User: The target is a bacterial DapH/DapD/GlmU-related protein.

Target sequence: FIQQSPPVYIDFGRQVQVGKNVFINHNCTMMSAGGIVIEDDVQIGPQVTLTTTNHDFDDRFTLLCKPIHIKRNVWIGARALILPGVTVGENAVIAGGAVVTKDVEPNVVVGGSPARVLKRLD

Starting binder: SEQYVNVKYFTEKGVLRFKFIIEDGEFDIDEVEIFDENDNKLSEKEKEELRNIIEDNAEVVREFLKELQ

A model of the two together, with the target as the first chain:
């Protein structure tokens, strides 16, 4: 099941699905109303934020809920931010402090704000 | 007059629009209307199948309304 190091804050936790052998470190935040799926063997570092909600750019009274999907064997470094609608491909590594604004290919290391591919693992 | 907040909820099968009708800074969750991409209103049976999602979206809307005050 899930292994986590408290505290972990999950807003609206009904929409979170977690696979096997997942580790979530201290002080992570999941704004999960848009749905979060975390597949097997994922490791999430401390102070990571996953947010699935945003405001519509063109209408402040419209809210957007877009899912986040973290594929298997992903490692997310400390203080990374994953934005709504992002899929992180299998075996990818998110460097610490990255701001991930777009989908991440499988088998890469990304970093920075906005995150860019730093290294290919395959 | 009525005010409302929309939530666009993105799924792999399409986008649903949840319309929350706001009166005096509040809404009744049972009055929430849900529309598909063609603006067809979902039935009460279809709405009940989404109850957990509706409740989570309702909490997002409640948080938003607090910020406006």
């Amino acid at each position: 099941f899930i292994q986590q190091s408290p505290p972990v804050y999950i807003d609206f936790g009904r929409q979170v699905q977690v696979g096997k052998n997942v580790f979530i470190n201290h002080n992570c935040t999941m704004m999960s109303a848009g749905g979060i799926v975390i597949e097997d063997d994922v490791q999430i570092g401390p102070q990571v934020t996953l947010t699935t909600t945003n405001h519509d750019f063109d209408d402040r009274f419209t809210l957007l809920c877009k899912p986040i999907h973290i594929k298997r064997n992903v490692w997310i470094g400390a203080r990374a931010l994953i934005l709504p609608g992002v899929t992180v491909g299998e075996n990818a590594v998110i460097a610490g402090g990255a701001v991930v604004t777009k989908d991440v290919e499988p088998n890469v290391v990304v970093g920075g704000s906005p995150a860019r591919v730093l290294k290919r693992l395959d | 007059s009525e005010q409302y907040v929309n939530v666009k909820y993105f799924t792999e099968k399409g986008v649903l629009r949840f319309k929350f009708i706001i009166e005096d800074g509040e809404f009744d969750i049972d009055e929430v209307e849900i529309f598909d991409e063609n603006d067809n209103k979902l039935s009460e049976k279809e709405k009940e199948e989404l109850r957990n999602i509706i409740e989570d979206n309702a909490e997002v809307v409640r948080e938003f309304l607090k910020e406006l005050q």

Model: Every structure and effect here is a computer prediction, with no lab measurement behind it.

User: Round 1 makes the binder mutations Phe10→Ile and Phe64→Met. Phe10, on the first strand, pairs its backbone with target Cys65 and touches Lys66, while Phe64, on the helix, rests against target His55, Phe61 and Leu63. What happens?

Model: Predicted affinity decreases sharply, and the binder has no reliable placement. Losing two aromatic rings may weaken both the strand's and the helix's hold, but this round cannot divide the blame.

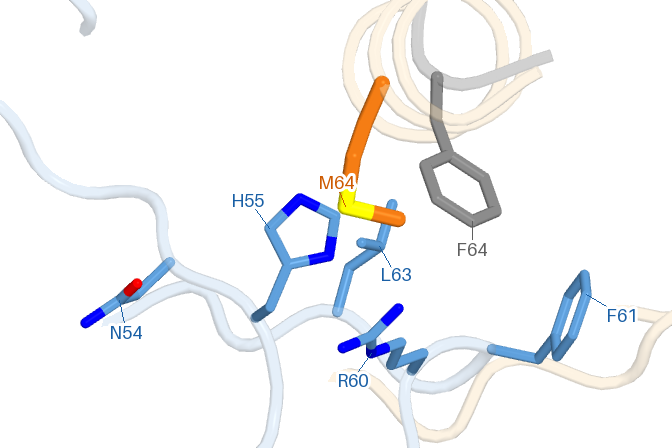
Phe64→Met overlaid on the earlier pose near target His55, Phe61 and Leu63, with the old side chain gray, the new one orange and target residues blue. Here and below, any dashes link polar atoms that lie close in one sampled model; the text goes by what most predictions agree on, which may be fewer bonds.

User: Round 2 tries Val60→Ile on the helix, where the valine touches target Phe12.

Model: Predicted affinity holds steady. Isoleucine keeps Phe12 and also reaches target Ala33, so there seems to be room for an extra carbon but no reward. The starting design remains the reference, the best so far, on which each round builds.

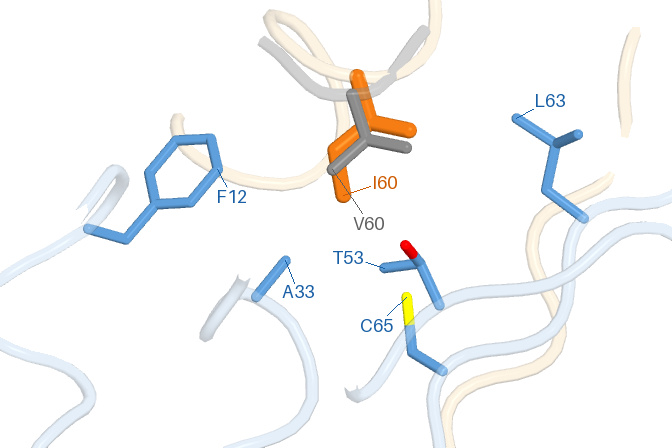
Val60→Ile with target Phe12 and Ala33.

User: Round 3 combines Tyr9→Met and Ile53→Leu. Tyr9 lies against target Gly34 and Cys65, and helix residue Ile53 grazes target Gln15.

Model: There is little change in predicted affinity. Met9 only brushes target Ala33 and Cys65, and Leu53 still grazes Gln15. Binder Lys8 loses its salt bridge to target Asp56, which suggests that bridge is dispensable.

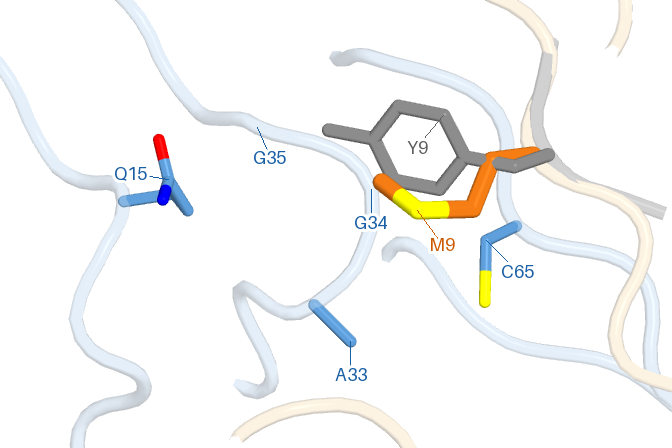
Tyr9→Met with target Ala33, Gly34 and Cys65.

User: Round 4 is Phe64→Gly alone, at the ring that meets target His55, Phe61 and Leu63.

Model: Predicted affinity decreases, and the pose becomes uncertain. Glycine offers nothing to cover this largely hydrophobic patch, and it may also loosen the helix.

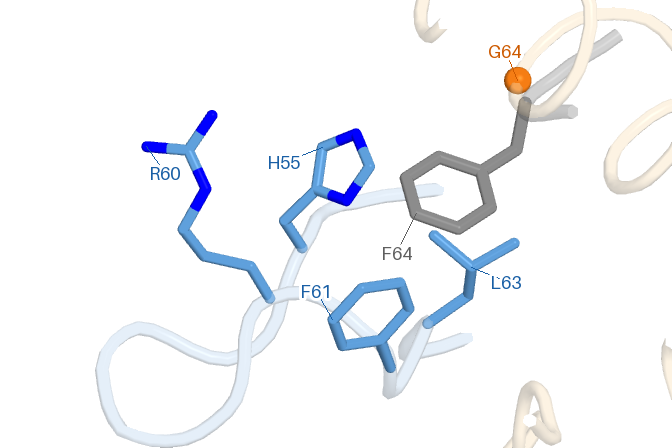
Phe64→Gly with target His55, Phe61 and Leu63.

User: What about Val5→Gln in round 5? This strand valine sits against target Phe61 and Leu63.

Model: It decreases predicted affinity. Glutamine still touches Leu63 and hydrogen-bonds to the backbone of Phe61, but binder Asn6 loses its own backbone bond to Phe61. The new polar contact probably comes at the expense of strand pairing.

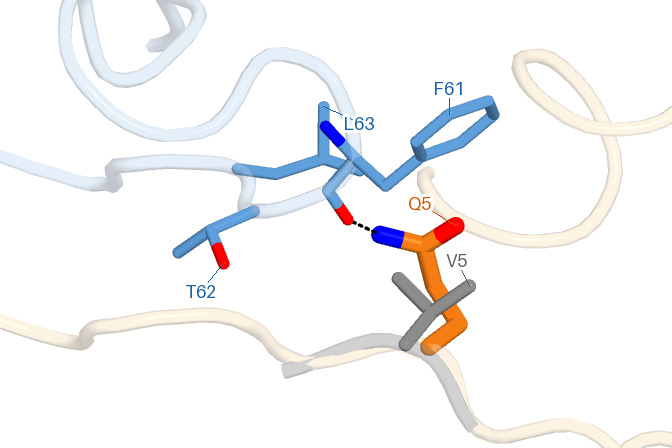
Val5→Gln with target Phe61, Thr62 and Leu63.

User: Round 6 makes Glu55→Ser and Asp56→Asn on the helix. Glu55 forms a salt bridge with target Arg14, and binder Asp56 touches target Phe12 and hydrogen-bonds to Gln15.

Model: Predicted affinity stays about level. Ser55 makes no lasting contact, Asn56 keeps only Phe12, and binder Tyr9 picks up a hydrogen bond to Gln15. The two negative charges appear to contribute little.

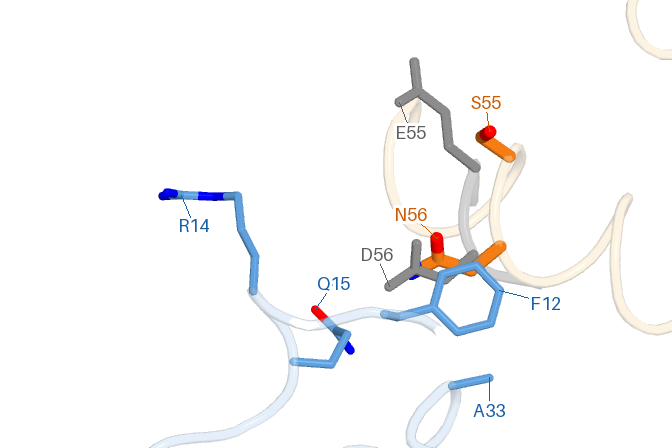
Glu55→Ser and Asp56→Asn with target Phe12, Arg14 and Gln15.

User: Round 7 pairs Phe64→Leu with Leu68→Phe. Phe64 covers target His55, Phe61 and Leu63, and Leu68, further along the helix, touches Phe61.

Model: The pair leaves predicted affinity much the same. The binder shifts, bringing Leu64 to target Phe12 and Ala33 and Phe68 to Leu63, while Tyr9 gains hydrogen bonds to target Gln15 and Ala33. The new ring may partly stand in for the old one.

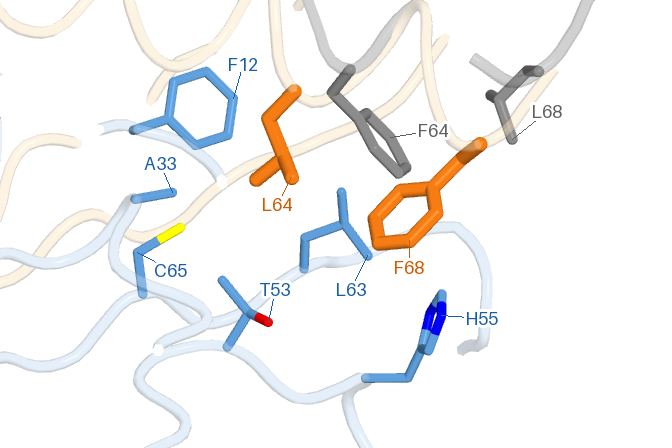
Phe64→Leu and Leu68→Phe, with the old binder overlaid on the new pose, near target Phe12, Ala33 and Leu63.

User: Round 8 takes the binder's Asp56→Asn by itself. The aspartate contacts target Phe12 and Gln15.

Model: Predicted affinity is essentially unchanged. Asparagine leaves Phe12 but keeps the hydrogen bond to Gln15, which a neutral amide can make without a charge.

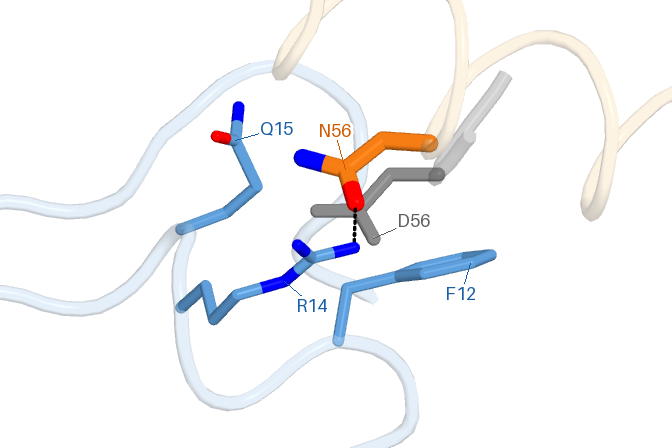
Asp56→Asn with target Phe12, Arg14 and Gln15.

User: Round 9 is Phe10→Tyr, where the binder pairs with target Cys65 and touches Lys66.

Model: No real difference appears in predicted affinity. Tyrosine preserves both contacts, so the ring seems to do the same job with a hydroxyl attached.

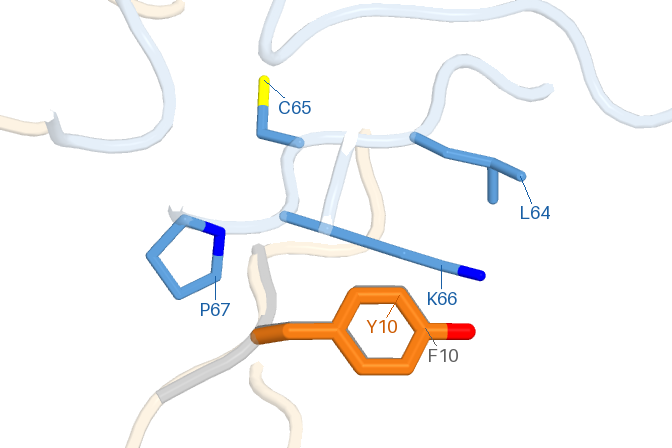
Phe10→Tyr with target Cys65 and Lys66.

User: And Phe10→Ile alone in round 10, at that same contact with target Cys65 and Lys66?

Model: Predicted affinity decreases, with no dependable pose. Isoleucine normally suits a strand, so the likelier problem is losing a flat ring to lay against Lys66. This mutation could explain part of round 1.

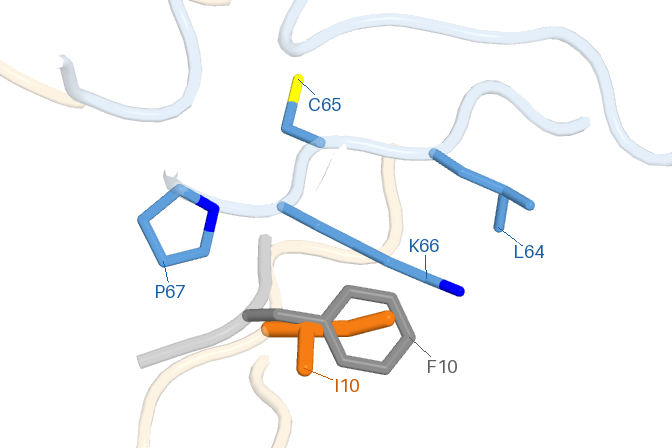
Phe10→Ile with target Cys65 and Lys66.

User: Round 11 brings Lys8→Phe and Glu59→Trp. Lys8 pairs its backbone with target Leu63 and Cys65, touches Thr62 and Leu64, and forms a salt bridge with target Asp56. Glu59, on the helix, touches target Phe12.

Model: Together they decrease predicted affinity and leave the binder's position unclear. Either bulky ring could crowd the interface, and neither is tried alone.

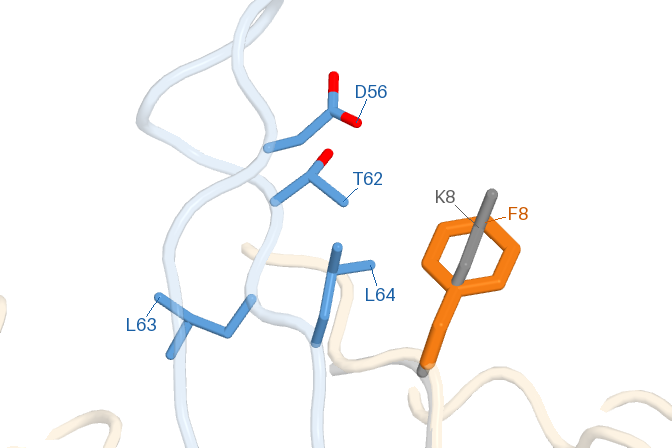
Lys8→Phe with target Asp56, Thr62, Leu63 and Leu64.

User: Round 12 has Tyr9→Gln, Asp30→Glu and Glu59→Leu. Tyr9 touches target Gly34 and Cys65, Asp30 is in a loop with no stable target contact, and Glu59 meets target Phe12.

Model: Predicted affinity increases, and this becomes the reference. Gln9 hydrogen-bonds to the backbone of target Ala33 and touches Cys65, Glu30 stays clear, and Leu59 rests on Phe12. The Lys8 salt bridge is lost. Leucine plausibly suits an aromatic neighbor better than glutamate does, though no single mutation can be credited.

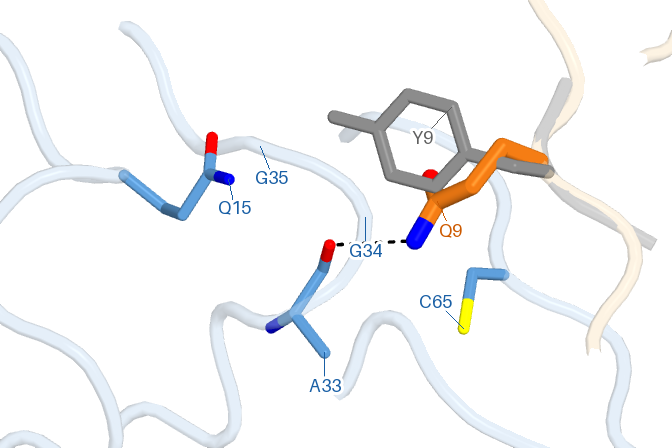
Tyr9→Gln with target Ala33, Gly34 and Cys65.

User: Round 13 tries Ile53→Val, at the residue that grazes target Gln15.

Model: Predicted affinity hardly moves. Valine loses even that light touch, suggesting this position matters little to the interface.

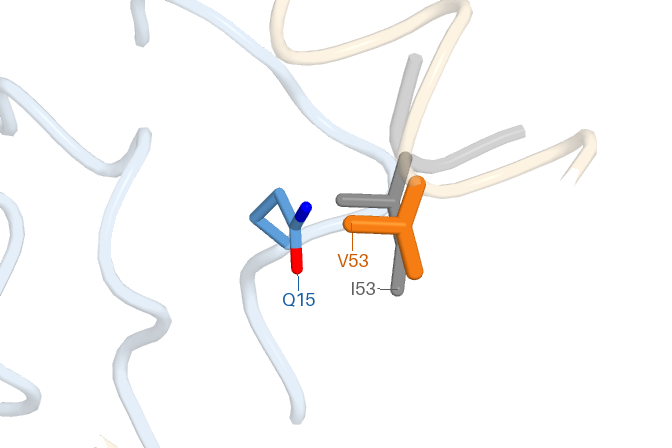
Ile53→Val with target Gln15.

User: Round 14 is Gln9→Leu. The glutamine bonds to target Ala33's backbone and touches Cys65.

Model: The result is a decrease in predicted affinity. Leucine only skims target Ala33, Gly34 and Cys65. It cannot hydrogen-bond through its side chain and apparently packs too loosely to compensate. Methionine was tolerated in round 3, in a different background, so polarity may not be the whole explanation.

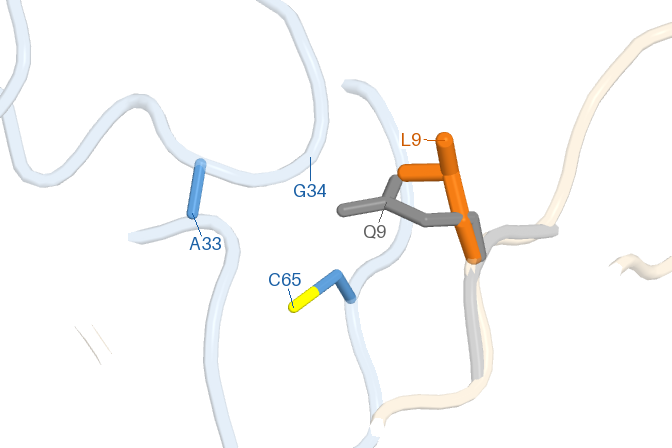
Gln9→Leu with target Ala33, Gly34 and Cys65.

User: Round 15 makes Glu2→Pro, in a loop near the binder's N-terminus that has no lasting target contact.

Model: This increases predicted affinity and is carried forward as the reference. Pro2 settles against target Phe61, which binder Val5 stops touching. Proline rings often stack well on aromatic side chains, and a stiffer terminus may also help.

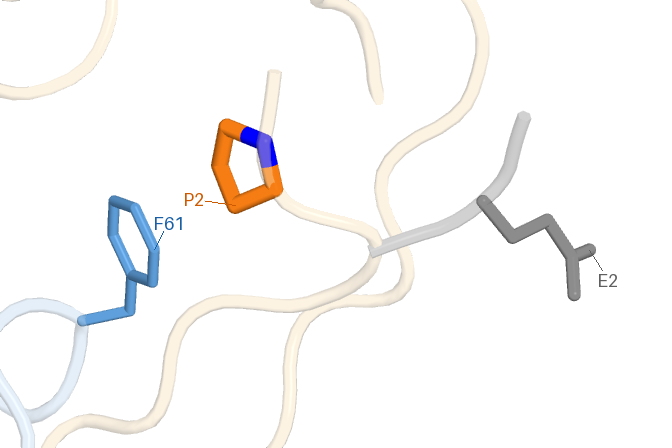
Glu2→Pro, with the old binder overlaid on the new pose, beside target Phe61.

User: Round 16 combines Pro2→Ala, Val7→Leu and Phe64→Trp. Pro2 touches target Phe61, strand residue Val7 touches Leu63, and Phe64 meets both of those and His55.

Model: Predicted affinity decreases. Ala2 loses Phe61, Leu7 moves to target Cys65, and Trp64 adds Thr62 to the old contacts. Given round 15, losing the proline is a plausible cause, but the larger side chains may contribute.

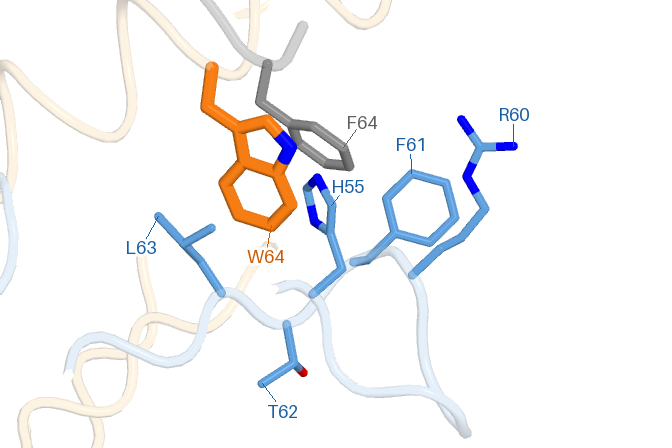
Phe64→Trp with target His55, Phe61, Thr62 and Leu63.

User: Round 17 has Lys8→Pro, Phe10→Tyr and Asn52→Arg. Lys8 pairs with target Leu63 and Cys65, Phe10 pairs with Cys65 and touches Leu64 and Lys66, and helix residue Asn52 brushes target Arg14.

Model: There is a large decrease in predicted affinity, and no trustworthy pose. Pro8 is the main suspect, since proline lacks the backbone NH needed for strand pairing. Arg52 might also repel Arg14, whereas Tyr10 alone was tolerated earlier.

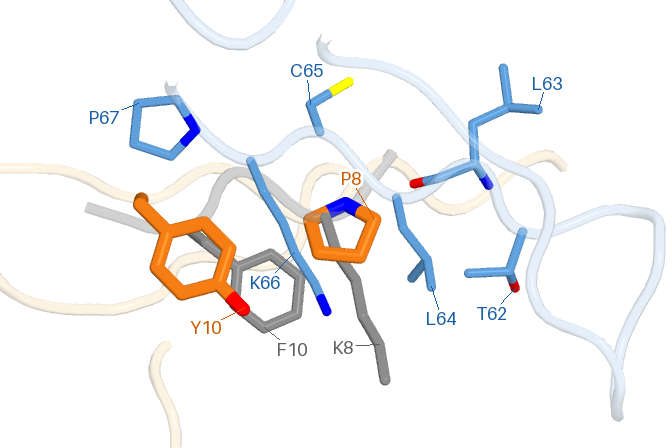
Lys8→Pro and Phe10→Tyr overlaid on the earlier pose, along target Thr62 to Pro67.

User: Round 18 tries Phe10→Tyr, Asp56→Glu and Val60→Lys. Phe10 contacts target Leu64, Cys65 and Lys66. Binder Asp56 now forms a salt bridge with target Arg14 and bonds to Gln15, and Val60 touches target Phe12.

Model: Predicted affinity decreases with this set. Tyr10 keeps Cys65 and Lys66, and Glu56 merely touches Arg14. Lys60 leaves Phe12 for target Thr53 and a salt bridge with Asp11, which binder Glu63, also negative, now approaches. Lost hydrophobic packing and charge repulsion may outweigh the new bridge.

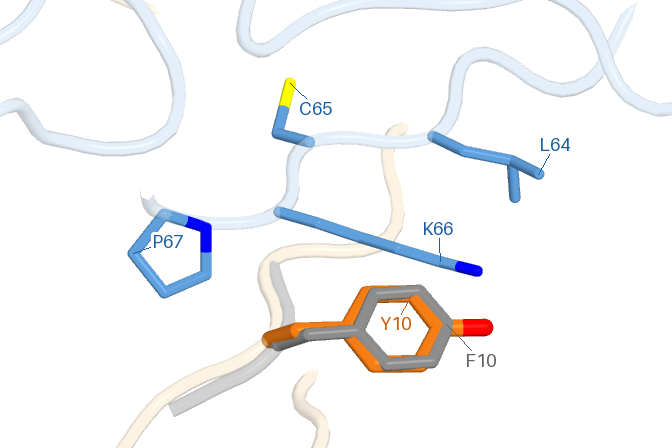
Phe10→Tyr with target Leu64, Cys65 and Lys66.

User: Round 19 makes Gln9→Tyr and Ile29→Ala. Gln9 bonds to target Ala33 and touches Cys65, while Ile29 is in a loop with no stable target contact.

Model: Predicted affinity increases, giving a new reference. Tyr9 again lies on target Gly34 and Cys65, binder Val7 and Phe10 gain packing on Cys65, and Lys8 regains its salt bridge. The ring may seat the strand better, though Ala29 could act indirectly through the fold. Round 12's gain may therefore owe little to Gln9.

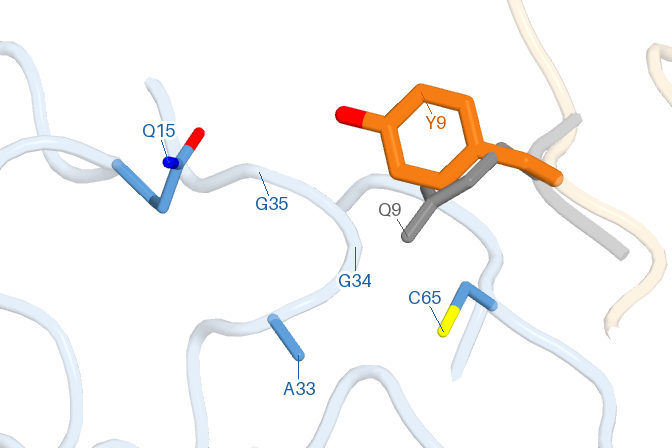
Gln9→Tyr with target Ala33, Gly34 and Cys65.

User: Which design is best overall?

Model: The one from round 19, with a confidently modelled interface and a large increase in predicted affinity over the start. It carries Glu2→Pro, Ile29→Ala, Asp30→Glu and Glu59→Leu.

Final binder: SPQYVNVKYFTEKGVLRFKFIIEDGEFDAEEVEIFDENDNKLSEKEKEELRNIIEDNALVVREFLKELQ

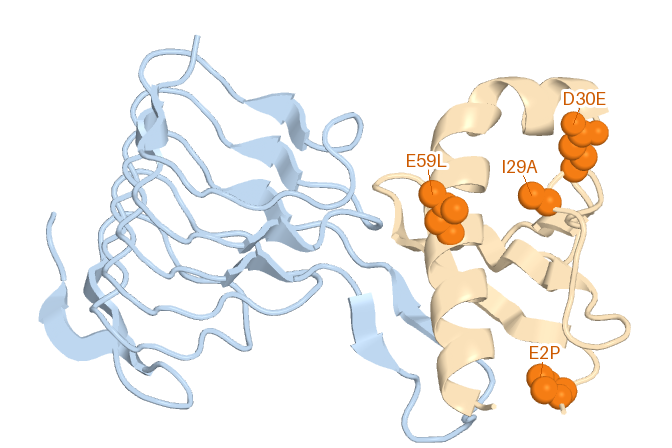
The final complex, with the target pale blue, the binder pale orange and the side chains that differ from the start as orange spheres.

User: What does this target want from a binder?

Model: The predictions favor a strand whose residues 6, 8 and 10 pair backbone to backbone with target Phe61, Leu63 and Cys65. Position 10 wants an aromatic ring beside target Lys66, position 9 does well with tyrosine over Gly34 and Cys65, and proline at 2 suits target Phe61.

On the helix, they favor phenylalanine at 64 against target His55, Phe61 and Leu63, supported by a hydrophobic residue at 68, and aliphatic side chains at 59 and 60 against target Phe12. The polar contacts with target Arg14 and Gln15 look more negotiable.

They disfavor glutamine at 5, leucine at 9, isoleucine at 10 and glycine at 64. Proline or phenylalanine at 8, tryptophan at 59 and lysine at 60 also look risky, though each appears only alongside other mutations.